Designing an antibody Fv against a bacterial DUF433 protein

The target is a bacterial DUF433 domain-containing protein, or possibly one domain of it. Its site is a mostly helical surface that includes a short glycine–methionine–serine loop and two neighbouring acidic residues.

Target sequence: MTLSTTIYPYITANKTILGGVPIIEGTRISVRAIAGYYQMGMSVDEILAILSHLRPSQVLSALAYYFDHQQKIDQDLANASDAEFWKSQVLIYP

Starting Fv: VH: EVKLEESGGGLVQPGRSMKLSCVASGFDFGLKTMNWVRQSPEKGLEWIAQIRDFVRKYETYYSDSVKGRFTISRDDSKSSVYLQMKNLRSEDMGIYYCTWGGSGSGNWGQGTSVTVSS VL: DVVMTQTPLSLPVSLGDQASISCRSSQSLELPPGLNKLHWYLQKPGQSPKLLIHRATNRASGVPDRFSGSGSGTDFTLKISRVEAEDLGVYFCSQSLGPPITFGGGTKLELK

Here is the predicted structure of the unmutated complex.
């Protein structure tokens, strides 16, 4: 049963962007990247300092998505090579 | 304008207790990591304690020099951070600053002086 | 704990000189994607420390462009292209990789 596709504001997927992983709408910043920063011990203010074009609501929505899908996203993080994962984050760095 | 104002310092005897307060304004306090840092002539700048925001579940961290004696806490409704200092020692003497930010973008207050003397 | 080593401890200058201050860390401060958790502060006499540079190279708001930061990993430098009287004081570096946060011992910039 799917009651709504808008449970997580600002979170979307586009198959032409990072293979269709969940991203922050209008960016190439994935939920997985935000989750990675969180797993490194960063607070929301630290993430916003790095990704300064984002609003607190966007980061919080990405984290909400992550917490509801932790097992899958943690597996995705574990499966990606550290270098390959972080290269994709650097390439979209403004 | 970002402001941080520390208070509660003063003269205290060894073994006694003191509570410092810091009131913040001009920024979104609830999402900020908050720290206490002290400065003394002999040790320079020394980080003392940190408290994270609600997303990090208000986790706390302490330097080894104060662990078990000092407690950091916050009240987001008052935009305030506190440092409860127990069993004070002469080496705890110094100027105590509150500061925000884990990324180094943080501001520092003016400091409050703590003198530990018998 | 990450040890932060500043050199020199004292840096006598004449006004108008270029000044250079070094900060070295006992372990890399670099996180992906090239984020260096190294910061510089100036403490003028009688004042609290004020942020000059965050994340190794980014000047804080209101900091003149004569201040510049460089370096990565374990070796970092703060440069002042033309020292002015208002620049005198003690400079500190710090790392914020994680608790504990640690500071360098300071570099006193003073007139010859």
């Amino acid at each position: 049963m799917t009651l709504s596709t808008t449970i997580y504001p600002y979170i979307t997927a586009n198959k032409t962007i990072l293979g269709g992983v969940p991203i922050i709408e209008g960016t190439r910043i994935s939920v997985r990247a935000i989750a990675g920063y969180y797993q490194m011990g960063m607070s929301v203010d630290e993430i916003l300092a790095i990704l300064s074009h984002l609003r607190p609501s966007q980061v919080l929505s990405a984290l909400a998505y992550y917490f509801d899908h932790q097992q899958k996203i943690d597996q995705d993080l574990a499966n990606a090579s550290d270098a390959e994962f972080w290269k994709s984050q650097v390439l979209i760095y403004p | 304008e970002v402001k941080l104002e520390e208070s509660g310092g003063g003269l205290v005897q060894p073994g006694r207790s003191m509570k410092l307060s810091c009131v913040a304004s001009g920024f979104d306090f609830g999402l900020k990591t908050m720290n206490w840092v002290r400065q003394s002539p002999e040790k320079g700048l020394e980080w003392i304690a940190q408290i994270r925001d609600f997303v990090r579940k208000y986790e706390t961290y302490y330097s080894d020099s104060v662990k078990g004696r000092f407690t950091i806490s916050r009240d987001d409704s008052k935009s305030s951070v506190y440092l409860q200092m127990k069993n004070l020692r002469s080496e705890d003497m110094g100027i105590y600053y509150c500061t925000w930010g884990g990324s180094g973008s943080g501001n520092w207050g003016q400091g409050t002086s703590v003198t530990v003397s018998s | 704990d990450v040890v932060m080593t500043q050199t020199p401890l004292s840096l006598p200058v004449s006004l108008g000189d270029q000044a250079s201050i070094s900060c070295r860390s006992s372990q890399s401060l670099e996180l992906p994607p090239g984020l260096n958790k190294l910061h510089w502060y100036l403490q003028k006499p009688g004042q609290s420390p004020k942020l000059l540079i965050h994340r190794a190279t980014n000047r804080a708001s209101g900091v003149p462009d004569r201040f510049s930061g460089s370096g990565s990993g374990t070796d970092f430098t703060l440069k002042i292209s033309r020292v002015e009287a208002e620049d005198l004081g003690v400079y500190f570096c710090s790392q914020s990789l994680g608790p504990p946060i640690t500071f360098g011992g300071g570099t006193k910039l003073e007139l010859k």

All structures and binding outcomes here come from computation rather than experiment. H: and L: mark the antibody's heavy and light chains, target residues have no prefix, and numbering is sequential along each chain. Each design mutates the working design, the best so far, and is compared with it.

Design 1. Does H:D53Y retain, exceed or fall short of the starting design's binding? Result: It is predicted to fall far short. H:D53, in CDR-H2, only grazes S43 and V44, yet tyrosine leaves no reliable bound structure. The ring may be too bulky here.

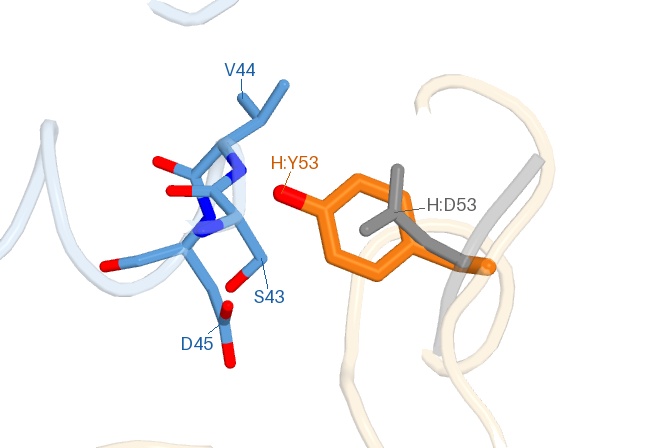
H:D53Y overlaid on the earlier pose near S43, V44 and D45, with the old side chain gray, the new one orange and target residues blue. The close-ups each come from a single predicted structure, whose polar contacts are dashed; only those that persist from model to model count as bonds in the text.

Design 2. Does H:D53G compromise binding? Result: Yes, predicted binding is severely compromised. Again no dependable pose emerges. Glycine cannot crowd S43 or V44, so aspartate probably contributes something of its own, perhaps by shaping the loop.

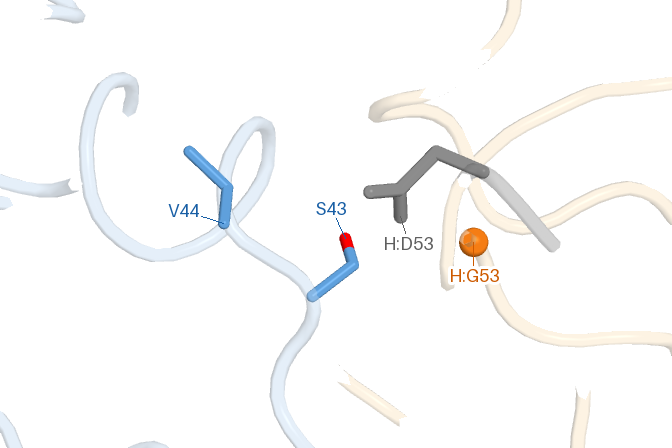
H:D53G beside S43 and V44.

Design 3. Is L:L35M favourable or unfavourable for binding? Result: Neither; it looks neutral in the model. Leucine in CDR-L1 rests against I50, and methionine keeps that contact while adding M42. Either hydrophobic side chain seems adequate, and the starting design stays.

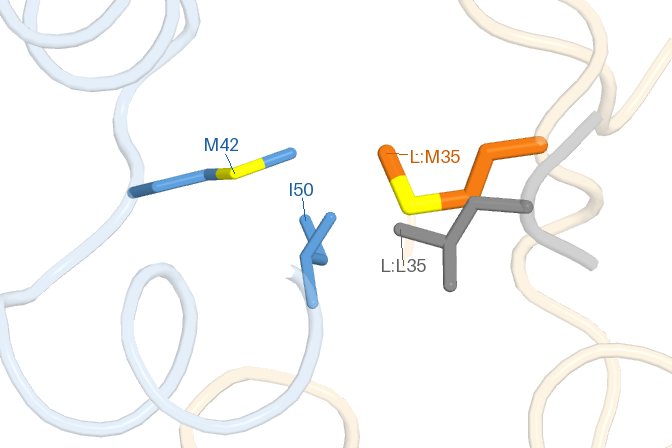
L:L35M with M42 and I50.

Design 4. Does the L:P32I variant outperform the working design? Result: Yes, it is predicted to bind better. Proline in CDR-L1 touches W86, whereas isoleucine reaches Y37 and M40 as well. Its branched side chain plausibly covers this aromatic and methionine patch more fully. L:R55 also settles against I50. The mutation is carried forward.

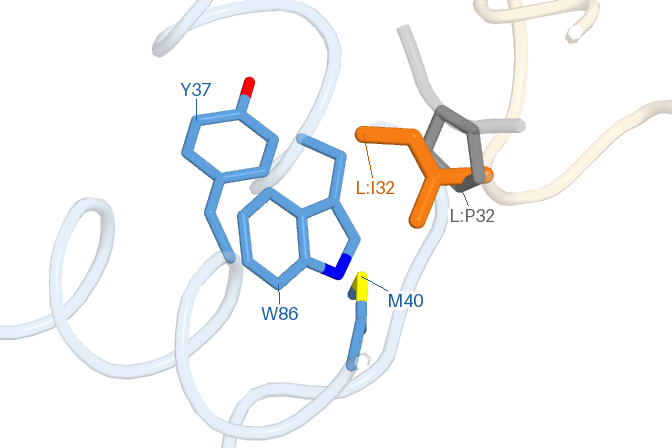
L:P32I with Y37, M40 and W86.

Design 5. Does H:K32R with H:T33S retain, exceed or fall short of the working design's binding? Result: It falls far short in the prediction. In CDR-H1, H:K32 lies against D45 and H:T33 hydrogen-bonds to S43 and D45. Both swaps are conservative, yet the variant cannot be placed with confidence, and neither can be blamed individually.

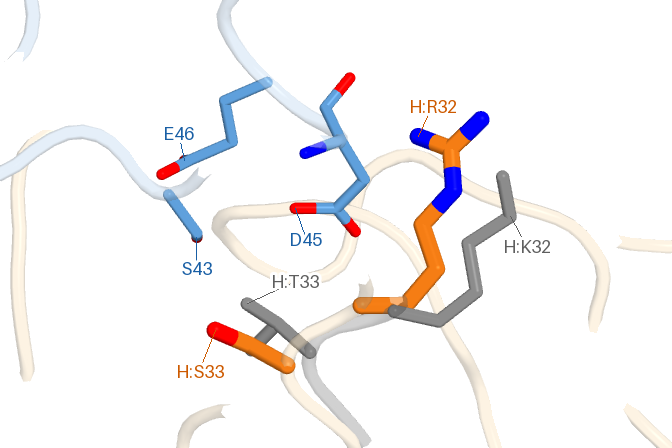
H:K32R and H:T33S overlaid on the earlier pose near S43, D45 and E46.

Design 6. Do H:T33K and L:L35M together compromise binding? Result: Yes, modelled binding is weaker. Lysine trades threonine's hydrogen bonds with S43 and D45 for a bond to the G41 backbone and a salt bridge with E46. Methionine keeps I50 and adds Y93. Since L:L35M alone looked neutral earlier, the lysine is the likelier cause, despite its complementary charge.

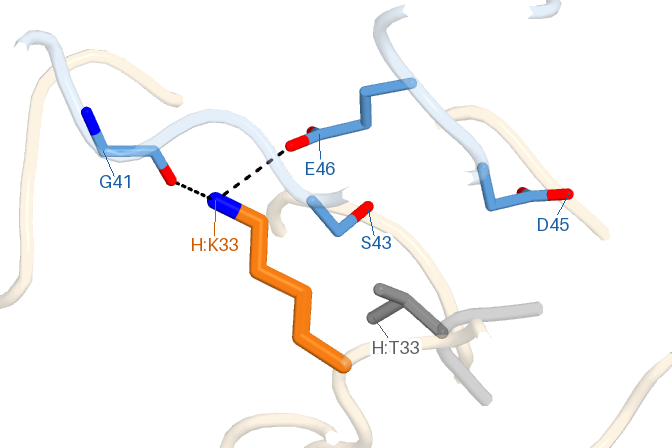
H:T33K with G41, S43, D45 and E46.

Design 7. Is H:K32N with L:L31T favourable or unfavourable? Result: Strongly unfavourable for predicted binding, with no trustworthy pose. Asparagine removes a positive charge beside D45, while threonine shortens the hydrophobic side chain resting on M40. Either change could matter.

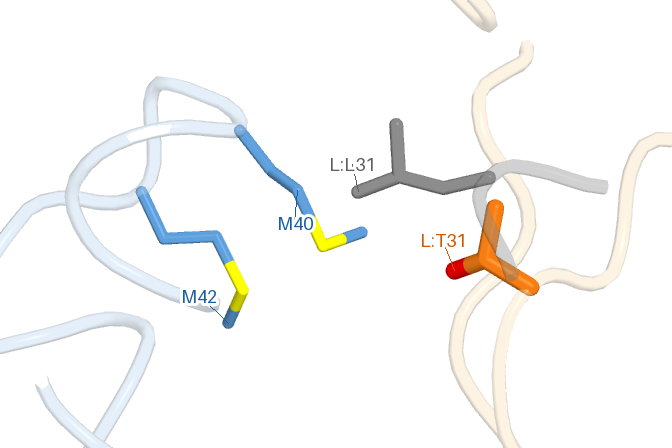
L:L31T near M40 and M42.

Design 8. Does the H:R56H variant outperform the working design? Result: Yes, its computed binding is better. Arginine in CDR-H2 hydrogen-bonds to the backbones of Y38 and M42 and lies against Y38, G41 and S43. Histidine keeps the Y38 bond and nestles against Y38, G41 and M42.

The compact ring may let its neighbours seat better: H:D53 now meets S43, H:K32 forms a salt bridge with D45, and H:L31 bonds to D45 backbone to backbone. H:T33 and H:R52 give up some hydrogen bonds. This becomes the working design.

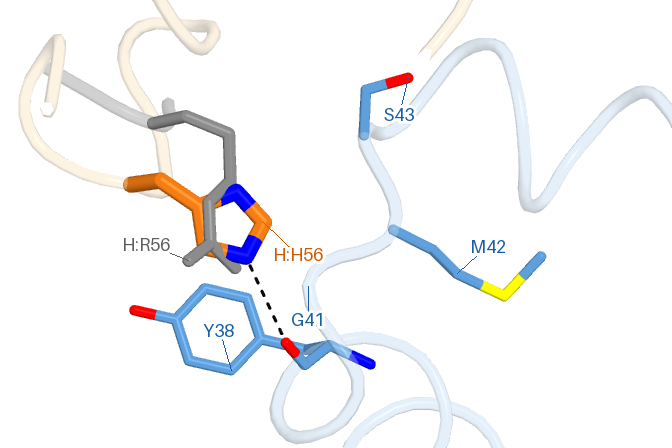
H:R56H with Y38, G41, M42 and S43.

Design 9. Does H:L31I with H:H56Y retain, exceed or fall short of the working design's binding? Result: It is expected to fall short. Isoleucine in CDR-H1 keeps leucine's packing on V44 and P56, but the backbone bond with D45 disappears. Tyrosine adds contact with S43 and a bond to the M42 backbone, while H:D53 loses its hold on S43 and V44. This design alone cannot separate the two mutations.

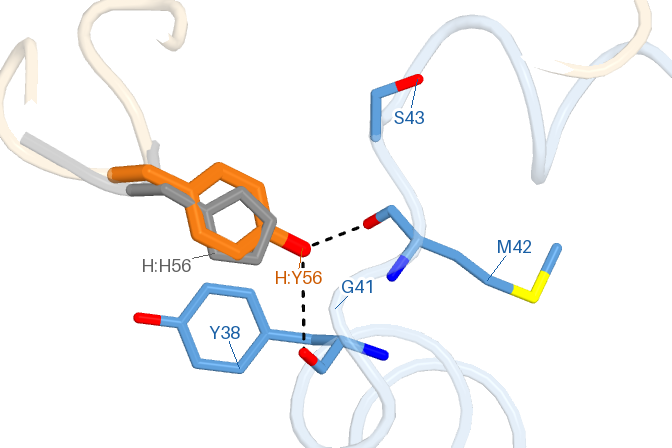
H:H56Y with Y38, G41, M42 and S43.

Design 10. Does H:W100K compromise binding? Result: Yes, predicted binding drops. Tryptophan in CDR-H3 only brushes D45, and lysine finds no stable target contact despite that nearby acid. H:H56 shifts its backbone partner from Y38 to M42, and H:G102 loses its bond to E46. The tryptophan may support the surrounding loops.

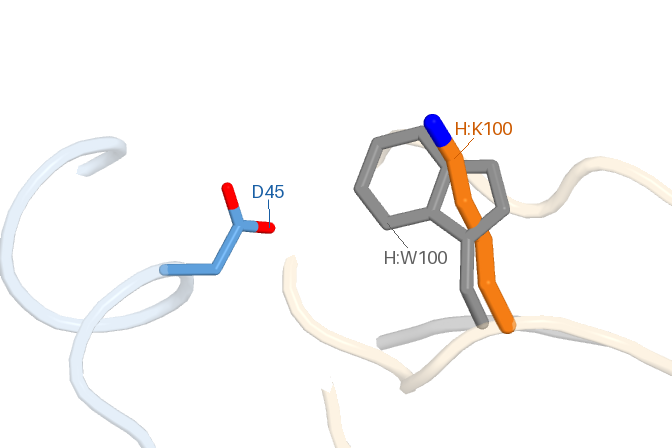
H:W100K near D45.

Design 11. Is H:H56Y alone favourable or unfavourable? Result: Unfavourable, according to the model. Tyrosine again reaches S43 and the M42 backbone, while H:D53 loses S43 and V44 and H:L31 loses its D45 bond. The larger ring seems to gain contacts at its neighbours' expense, which could account for design 9 without H:L31I.

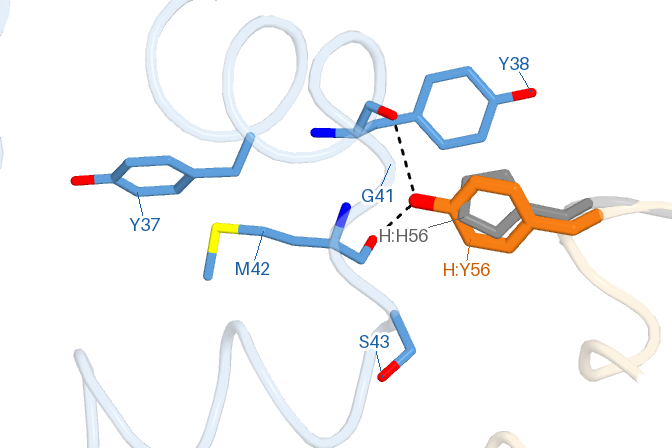
H:H56Y with Y37, Y38, G41, M42 and S43.

Design 12. Does H:H56R with H:S105A outperform the working design? Result: No, it is predicted to underperform. H:105, in CDR-H3, makes no lasting target contact as either residue. Arginine restores the old bonds of H:T33 and H:R52 and undoes the neighbouring gains at S43 and D45. Given design 8, this reversion is the probable cause.

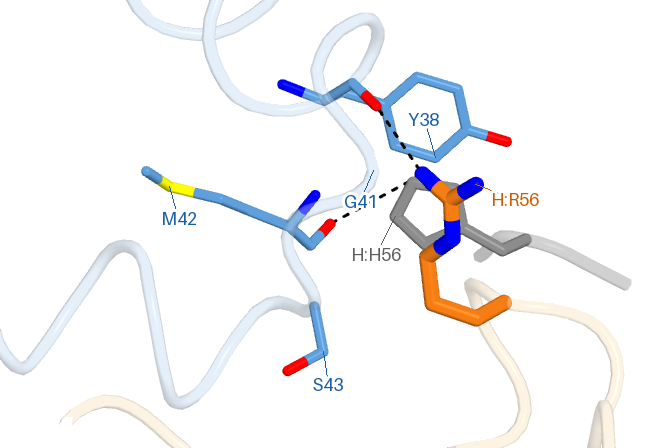
H:H56R with Y38, G41, M42 and S43.

Design 13. Does H:F54L with L:P33T retain, exceed or fall short of the working design's binding? Result: The prediction puts it far short, without a credible pose. H:F54, in CDR-H2, rests on L60, while L:P33 has no persistent contact at this stage. Losing the aromatic ring or the proline's stiffening of CDR-L1 could be responsible.

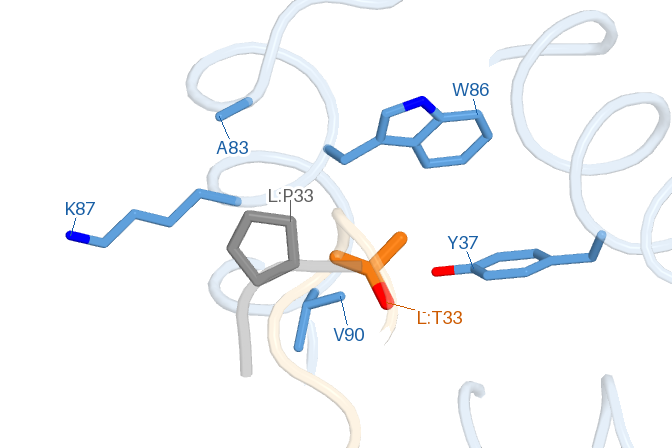
L:P33T overlaid on the earlier pose near A83, W86, K87 and V90.

Design 14. Do H:K32N and H:R52S together compromise binding? Result: Yes, computed binding is much weaker. Asparagine still touches D45 but cannot form lysine's salt bridge. Serine in CDR-H2 loses arginine's slight contact with G41, and H:H56 comes off M42. The lost charge pair is a plausible cause, though H:K32N is not tested alone.

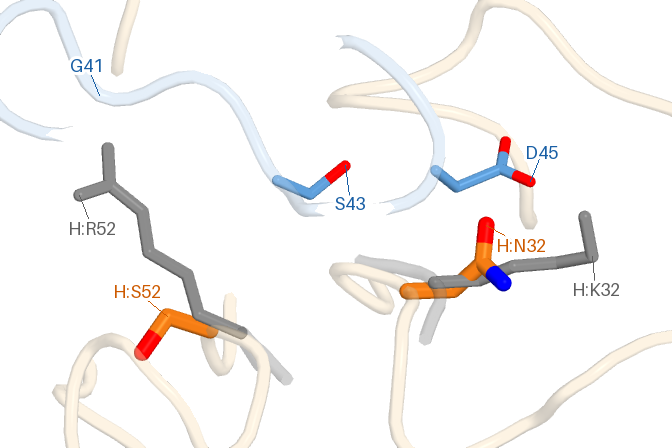
H:K32N and H:R52S near G41, S43 and D45.

Design 15. Is H:G102K favourable or unfavourable? Result: Unfavourable for predicted binding. Glycine in CDR-H3 hydrogen-bonds to E46 through its backbone. Lysine merely leans on E46 and forms no salt bridge, so a side chain here may disturb the loop's close approach.

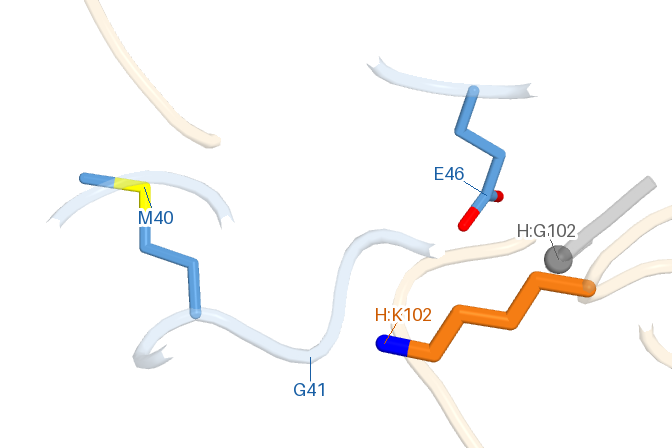
H:G102K near M40, G41 and E46.

Design 16. Does H:G30S with H:G106D outperform the working design? Result: Yes, it is modelled to bind better. Neither position, in CDR-H1 and CDR-H3 respectively, holds a target contact before or after. Elsewhere, L:P33 gains K87 and H:G102 loses its E46 bond. These contacts do not explain the gain, though replacing glycines might steady the loops. Both mutations are carried forward.

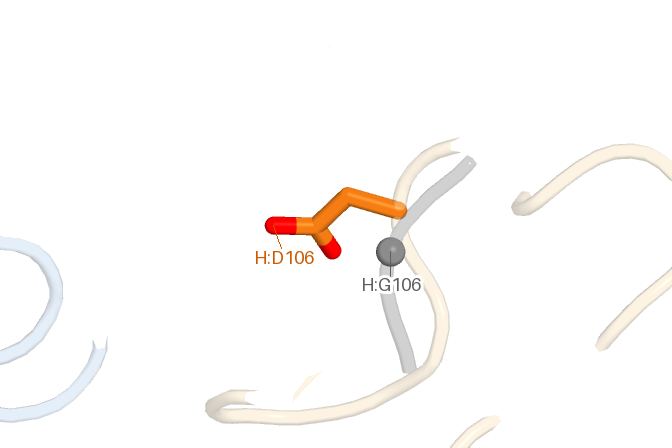
H:G106D, with no target residue close enough to draw.

Design 17. Does H:G102D retain, exceed or fall short of the working design's binding? Result: It is expected to fall far short. Where glycine now only skims E46, aspartate puts a like charge beside it. H:V55 also loses L63, and L:I32 loses Y37. Since lysine was unfavourable too, repulsion probably compounds a general preference for glycine.

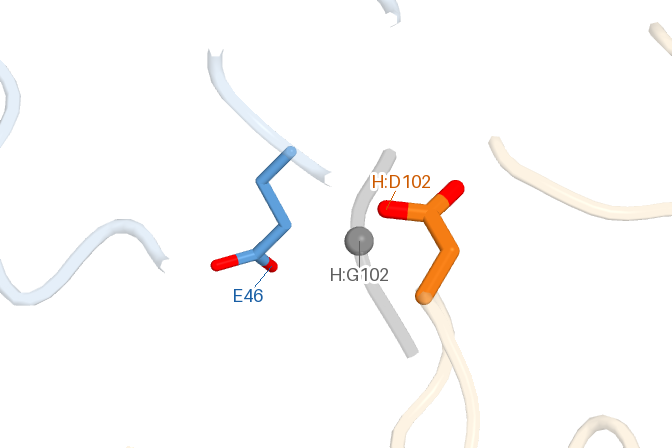
H:G102D beside E46.

Design 18. Do H:L31N and H:D53M together compromise binding? Result: Yes, drastically in the prediction, and no convincing complex forms. Asparagine puts a polar group where leucine covers V44 and P56. Methionine replaces the aspartate that touches S43 and hydrogen-bonds to the V44 backbone. Designs 1 and 2 cast suspicion on H:D53M, but both mutations may contribute.

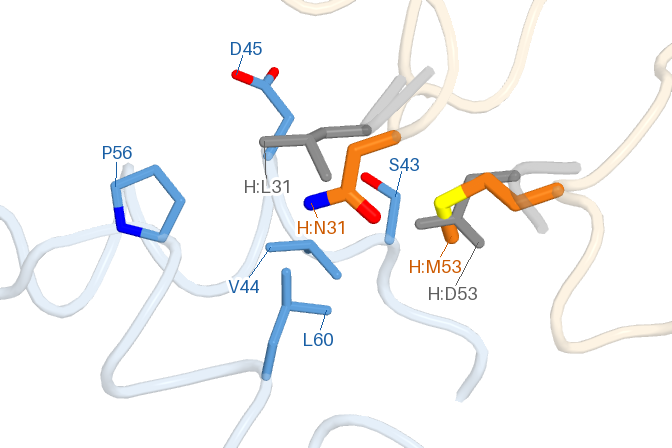
H:L31N and H:D53M overlaid on the earlier pose near S43, V44, D45 and P56.

The best design overall is design 16, carrying L:P32I, H:R56H, H:G30S and H:G106D. It has a confidently modelled interface and is predicted to bind far better than the start.

Final sequence: VH: EVKLEESGGGLVQPGRSMKLSCVASGFDFSLKTMNWVRQSPEKGLEWIAQIRDFVHKYETYYSDSVKGRFTISRDDSKSSVYLQMKNLRSEDMGIYYCTWGGSGSDNWGQGTSVTVSS VL: DVVMTQTPLSLPVSLGDQASISCRSSQSLELIPGLNKLHWYLQKPGQSPKLLIHRATNRASGVPDRFSGSGSGTDFTLKISRVEAEDLGVYFCSQSLGPPITFGGGTKLELK

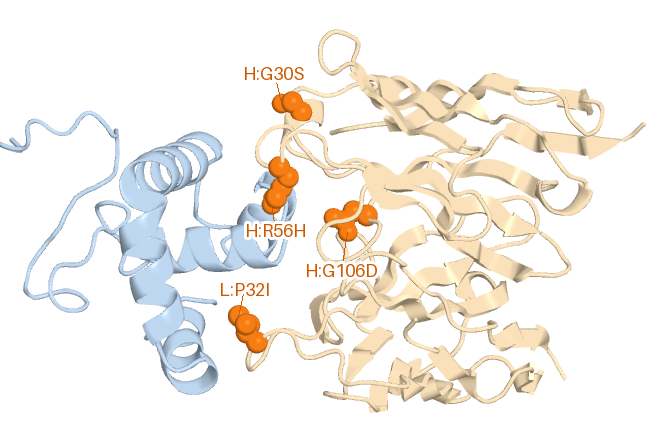
The final complex, with the target pale blue, the binder pale orange and side chains that differ from the start as orange spheres.

Against this target, the predictions favour a close fit around the G41–S43 loop: compact histidine at H:56 against Y38, G41 and M42, and aspartate at H:53 bonding to the V44 backbone. The acidic pair is met by lysines, H:K32 at D45 and L:K37 at E46, although neither is varied alone.

Hydrophobic side chains carry much of the rest. Isoleucine is preferred to proline at L:32 for covering Y37, M40 and W86, and leucine or methionine serves at L:35 against I50. The final model also sets H:L31 on V44 and P56, H:V55 on Y38, V44 and L63, and L:L31 on M40. Away from direct contact, H:S30 and H:D106 are favoured as a pair.

The predictions argue against replacing H:D53, putting arginine or tyrosine at H:56, or exchanging H:W100 for lysine. H:102 fares best as glycine and worst as an acid beside E46. Extra contacts or an extra positive charge near the acidic pair do not by themselves improve predicted binding, and lightly contacting residues can still matter greatly.